# Mutating a minibinder against the thioesterase YigI

The target was the medium/long-chain acyl-CoA thioesterase YigI from Gammaproteobacteria.

Target sequence: MGFELVEAGPGSMHGRMVIRDDFMTPIGNMHGGVLSAFCDHMLGTVCYSAMKPGQWAATAEFKINLTAPVVGGVVDAYAEIVNLSRTMAVVRIDLHNNDRVCAVVQGTVMIRDPKPKA

Starting binder sequence: SFFLLQQFIDEWLQLDTDEEPIALAEKYIQKAKEYAEEMIIRNNASPKERREYLRDYRATKKHIEIMLENL

The predicted pose of the binder on its target:
Amino acid sequence: MGFELVEAGPGSMHGRMVIRDDFMTPIGNMHGGVLSAFCDHMLGTVCYSAMKPGQWAATAEFKINLTAPVVGGVVDAYAEIVNLSRTMAVVRIDLHNNDRVCAVVQGTVMIRDPKPKA
Amino acid sequence: SFFLLQQFIDEWLQLDTDEEPIALAEKYIQKAKEYAEEMIIRNNASPKERREYLRDYRATKKHIEIMLENL
């Protein structure tokens, strides 16, 4: 898999994806679904740095604003929890392609306690 | 590795009050270390590649340690 961790902190994470040719469309832009999958992984994973055992996260929504085409090399994702309550996290992700901003993401992640067993 | 962190999270989500979260974390930190060492040897890693595998291990370890700090 092409996803790796570069750094982790409380409520933050830096991930990196190495771009493969099969991620690319015939016109030379990366498929949006690949970028979306990377963002979803980053959203969920960063939230676990703020959770207790037994809590679980479910992505409610996220939006990607594409600001430049992704053309090869690597994508760096810098995820940060920007607001945290007992039941919800708002996460921002800034994405860079070869040190150039290529996307900005905001997502909402729901945080749940496990149900008591009967 | 990102794969091992996901596996840790999957098991972390299965914990109940009877399981030891510290022991689970120690298990996966050791797995991440062994994975990095294995990849360095298997791929005859250059000094740069070695640093990247170890960086991935340290970031994985740090993420798990932060999860423990939230207990």

All structures and mutation effects came from computational prediction, not measurement.

## Trial 1: L15F+D56S+N70D

L15F+D56S+N70D scored below the starting sequence, which remained the parent. Binder Asn70 had hydrogen-bonded to the target's Ser49 backbone and rested against Met51, whereas aspartate only grazed Ala50 and Lys52, plausibly because its side chain cannot donate that bond. Binder Ser56 kept a hydrogen bond to the target's Leu5 backbone and Phe15 reached target Gly54, but Arg55 lost its salt bridge to target Glu4.

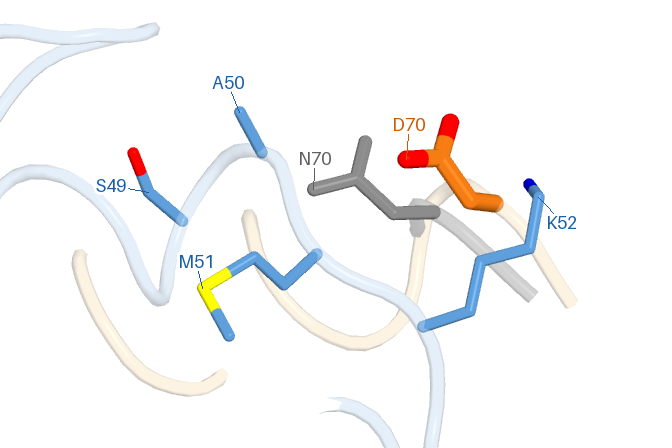
N70D beside target Ser49 and Met51, with the old side chain gray, the new one orange and target residues blue. Only one of the repeated predictions is pictured each time, with dashes for its possible hydrogen bonds; some don't hold up in repeat predictions, and the text doesn't count them.

## Trial 2: D10G+H63F

D10G+H63F scored above the parent sequence and replaced it. In the binder's third helix, His63 had lain against target Ala8, Thr45, Tyr48 and Ser49. Phenylalanine gave up a hydrogen bond to the Thr45 backbone but kept these neighbors and added Val46, suggesting that the site preferred a nonpolar ring. Position 10 made no lasting target contact, although a contribution from it could not be excluded.

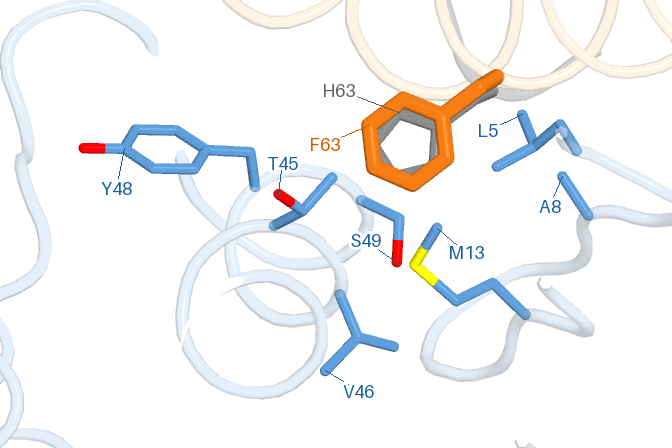
H63F among target Ala8, Thr45, Val46, Tyr48 and Ser49.

## Trial 3: L13I+P47E+L71M

With L13I+P47E+L71M, the design scored above the parent sequence, and all three mutations were carried forward. The contacts did not explain the gain. Like the leucines before them, binder Ile13 met target Tyr48 and Trp56, and Met71 met target Pro53. Position 47 stayed outside the interface.

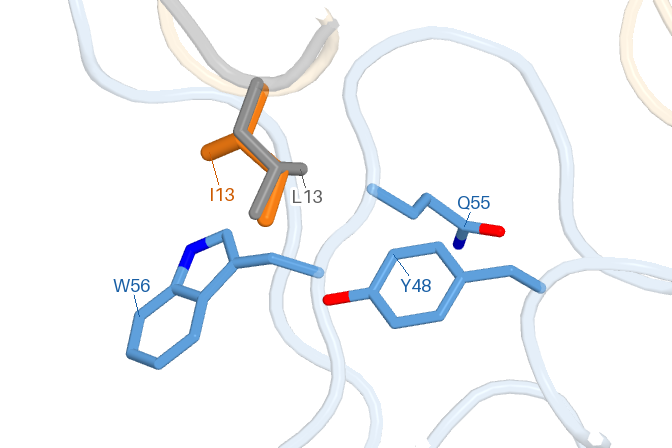
L13I near target Tyr48 and Trp56.

## Trial 4: A59L

A59L scored far below the parent sequence and was discarded. Binder Ala59 had sat against Leu5, Val6 and Glu7 of a target strand. Leucine touched the same residues, but contacts shifted elsewhere: binder Lys62 gained a salt bridge to target Glu7, while Asp16 lost one to target Lys117. The extra bulk probably changed how the helix sat on the strand.

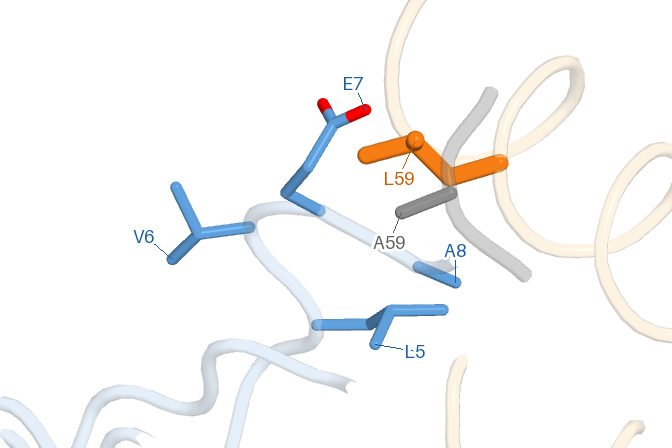
A59L against target Leu5, Val6 and Glu7.

## Trial 5: F3V+R55T+I66D

The parent sequence was kept after F3V+R55T+I66D scored far below it. Binder Ile66 had covered target Gly9, Pro10 and Ser49, whereas aspartate reached only Pro10. Exchanging a nonpolar surface for a charge may have been costly, but the mutations were not separated. Binder Thr55 still touched target Val6, and position 3 had no steady partner.

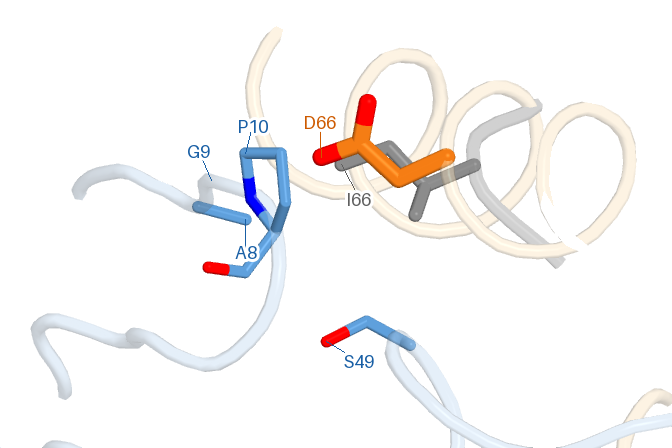
I66D beside target Gly9, Pro10 and Ser49.

## Trial 6: I13N+T17S+M71L

I13N+T17S+M71L scored about level with the parent sequence and was not adopted. Binder Asn13 lost target Trp56 but stayed against Tyr48 and hydrogen-bonded to it, perhaps in compensation. Binder Leu71 still met target Pro53. Target Lys117 lost both its faint contact with binder position 17 and its salt bridge with Asp16, so that bridge appeared dispensable.

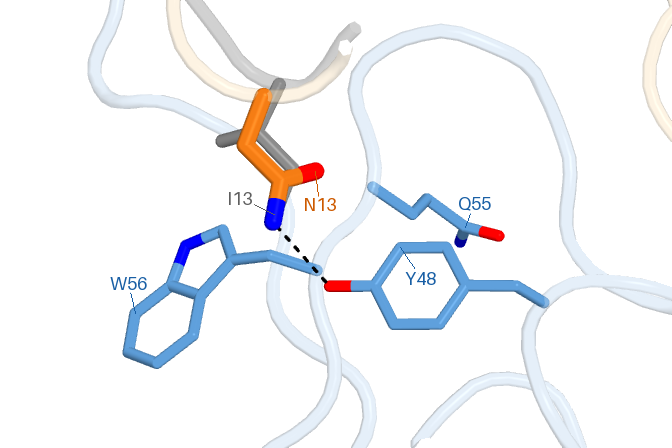
I13N near target Tyr48 and Trp56.

## Trial 7: F63W

On its own, F63W scored far below the parent sequence, so Phe63 stayed. Tryptophan reached target Met13 but lost Tyr48, and binder Leu5 came away from target Thr45. A site that accommodated phenylalanine seemed too tight for the larger double ring.

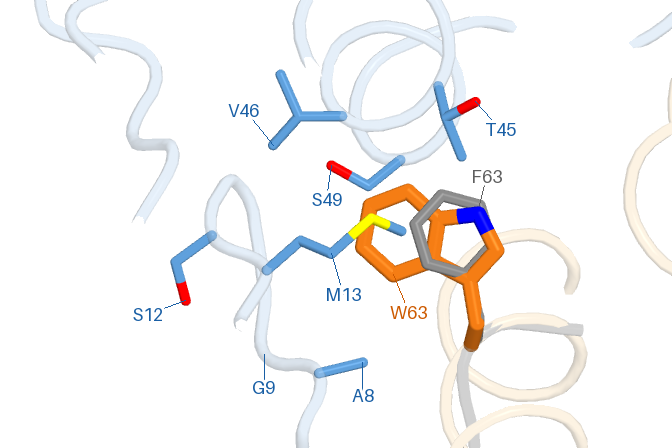
F63W among target Ala8, Met13, Thr45 and Val46.

## Trial 8: K27E+R55K

K27E+R55K scored below the parent sequence and was dropped. Binder Arg55 had leaned on target Val6, close to the positively charged target Arg16. Lysine kept the Val6 contact without that close approach of like charges, and position 27 did not engage the target. These contacts left the decline unexplained.

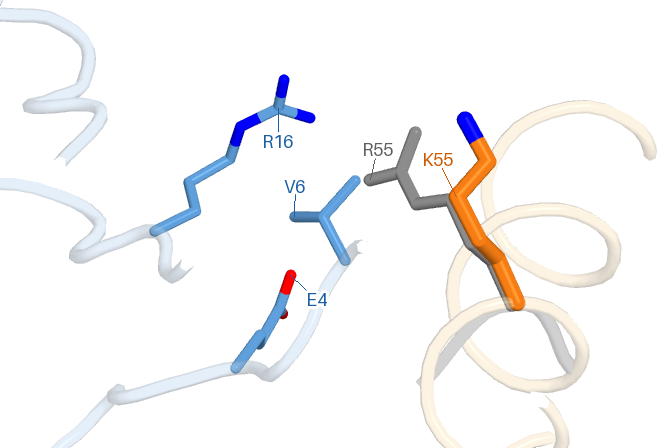
R55K near target Glu4, Val6 and Arg16.

## Trial 9: I13V+D16P+A59K

I13V+D16P+A59K scored far below the parent sequence and was set aside. The binder could not be placed reliably on the target, so its new contacts were unknown. A long, charged lysine may have crowded the target strand where Ala59 had fitted, consistent with A59L. Shortening binder Ile13 or putting proline in the loop at position 16 could also have contributed.

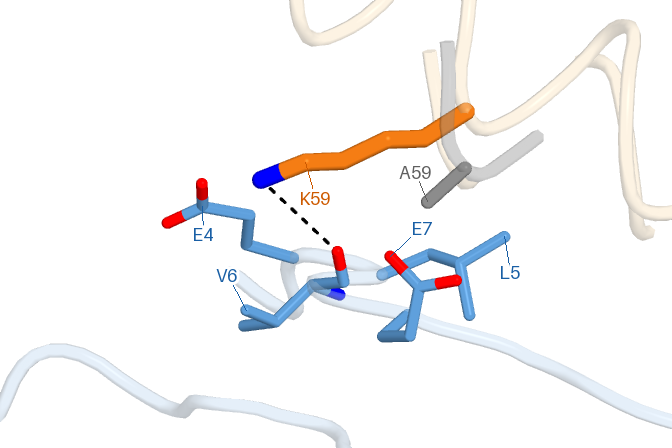
A59K with target Leu5, Val6 and Glu7.

## Trial 10: R55Y

The single mutation R55Y scored far below the parent sequence and was not kept. Where arginine had packed against target Val6, tyrosine only brushed Leu5 and Val6. Binder Lys62 also lost target Ala8, and Asp16 lost its salt bridge. A rigid ring apparently followed this strand less well than arginine's flexible chain.

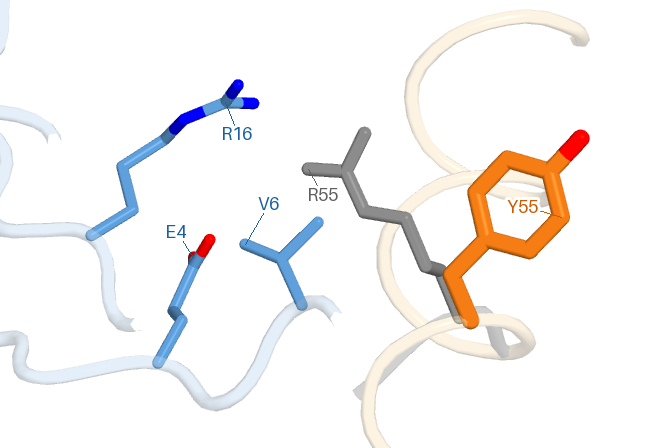
R55Y near target Glu4, Val6 and Arg16.

## Trial 11: M71V

M71V scored roughly even with the parent sequence, which retained methionine. Both side chains touched target Pro53, suggesting that the binder's last residue tolerated nonpolar groups of different sizes.

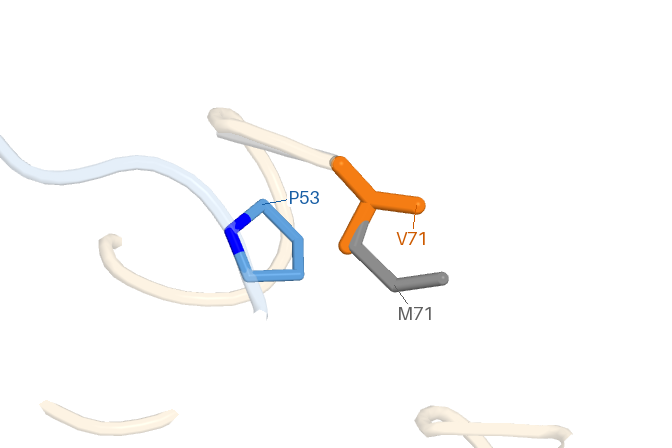
M71V beside target Pro53.

## Trial 12: Q6A+D56W

Q6A+D56W scored far below the parent sequence and was rejected. Binder Gln6 had hydrogen-bonded to target Thr45, while Asp56 had touched target Glu4 and hydrogen-bonded to the Leu5 backbone. Alanine made no lasting contact, and tryptophan only skimmed target Leu5. Losing a polar anchor from each of two helices was a likely cause, though neither loss was tested alone.

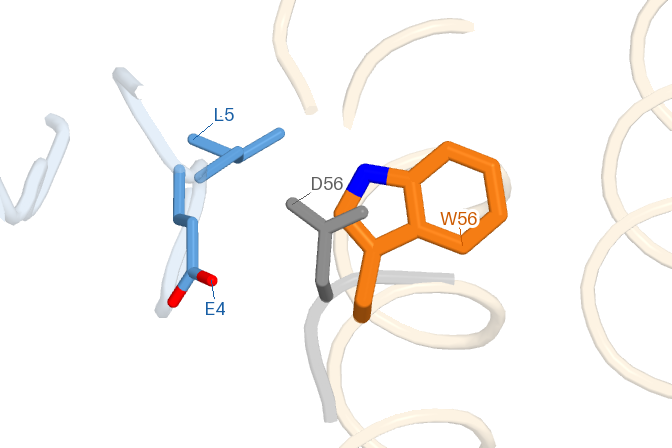
D56W beside target Glu4 and Leu5.

## Trial 13: P21R

P21R scored above the parent sequence and became the new parent. Pro21, in the binder's second helix, had made no steady contact, whereas arginine reached Pro53 in a target loop. The gain may have come from this added packing, from relieving proline's backbone constraint, or from both.

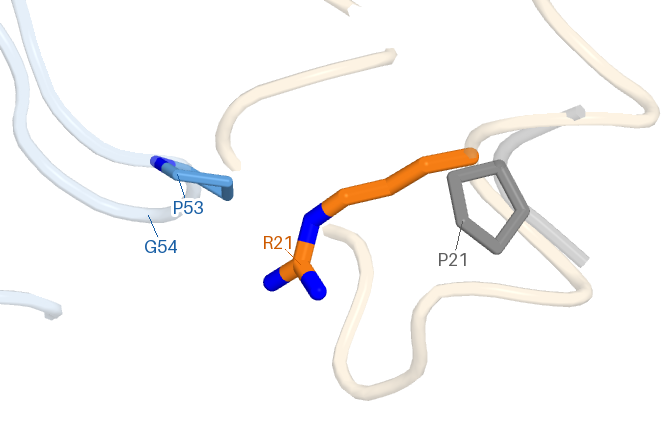
P21R near target Pro53 and Gly54.

## Trial 14: R21Y

R21Y scored on a par with the parent sequence, so Arg21 remained. Tyrosine also lay against target Pro53 and added a hydrogen bond to the Gly54 backbone, without evident benefit. A positive charge therefore seemed unnecessary here.

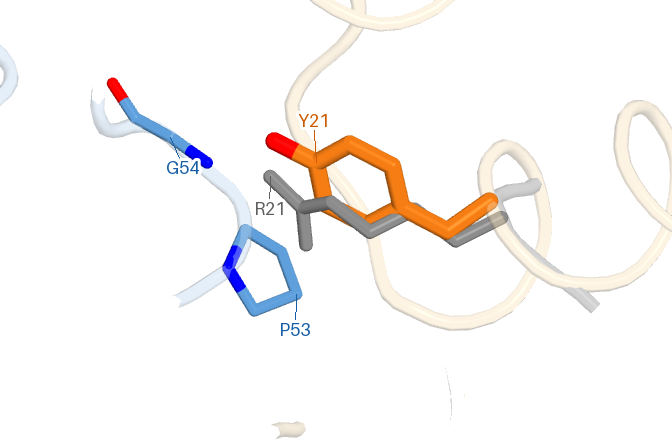
R21Y near target Pro53 and Gly54.

## Trial 15: I9E+R55Y

The pair I9E+R55Y scored far below the parent sequence and was discarded. No reliable binding arrangement emerged. Binder Ile9 had nestled against target Thr45 and Tyr48, where glutamate might have buried a charge. However, R55Y alone had already caused a large drop, so the effect of I9E remained uncertain.

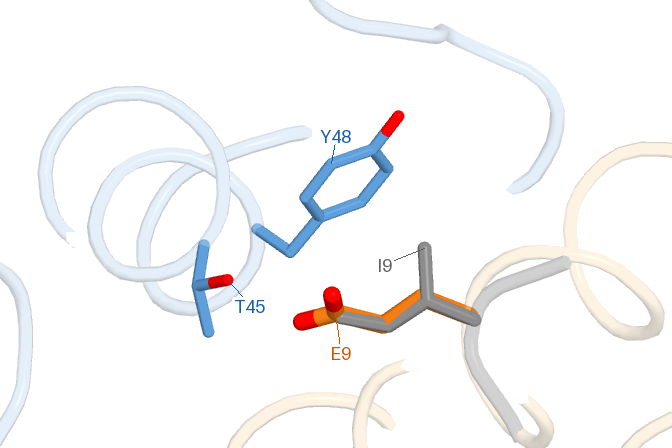
I9E laid onto the parent's pose, beside target Thr45 and Tyr48.

## Trial 16: R21M+M67I

R21M+M67I scored below the parent sequence, which stood unchanged. Binder Met21 preserved the contact with target Pro53, and Ile67 that with target Tyr48, while binder Leu5 shifted from target Thr45 to target Leu5. Branched isoleucine may have fitted less easily than methionine, but the contacts did not identify the mutation responsible.

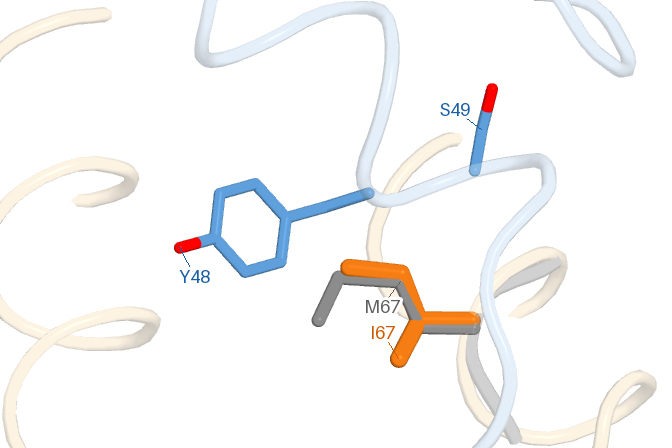
M67I beside target Tyr48 and Ser49.

## The final design: D10G+L13I+P21R+P47E+H63F+L71M

The best design came from trial 13. It scored far above the starting sequence, and its interface was predicted with confidence.

Final binder sequence: SFFLLQQFIGEWIQLDTDEERIALAEKYIQKAKEYAEEMIIRNNASEKERREYLRDYRATKKFIEIMLENM

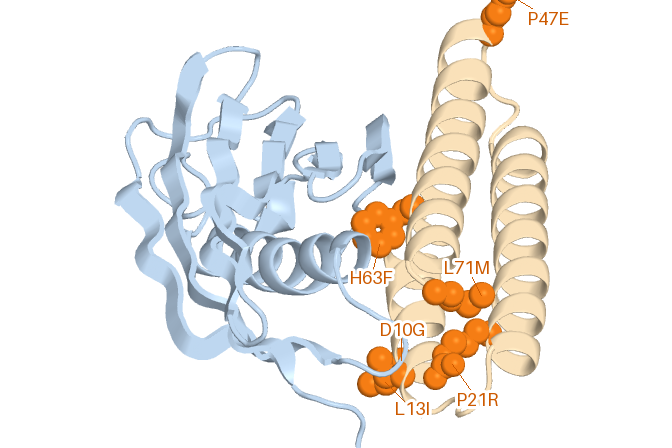
The final complex, with the target pale blue, the binder pale orange and the mutated side chains as orange spheres.

## What the predictions favored

The predictions favored largely nonpolar packing around the target helix bearing Thr45, Tyr48 and Ser49, supplied by binder Phe2, Ile9, Ile13, Phe63, Ile66 and Met67. Phenylalanine appeared to be the best of the rings tried at position 63, while Phe2 was never varied. Hydrogen bonds from binder Gln6 and Asn70 flanked this packing.

Along the target strand from Glu4 to Glu7, the favored binder had a small Ala59, a flexible Arg55 and a hydrogen-bonding Asp56. Near target Pro53 there was more freedom: arginine or tyrosine served at binder position 21, and methionine or valine at 71.

The clearest things to avoid were added bulk at positions 59 and 63 and tyrosine at 55. Combined mutations also argued, less directly, against acidic residues at 9 and 66 and against removing the hydrogen bonds at 6, 56 and 70.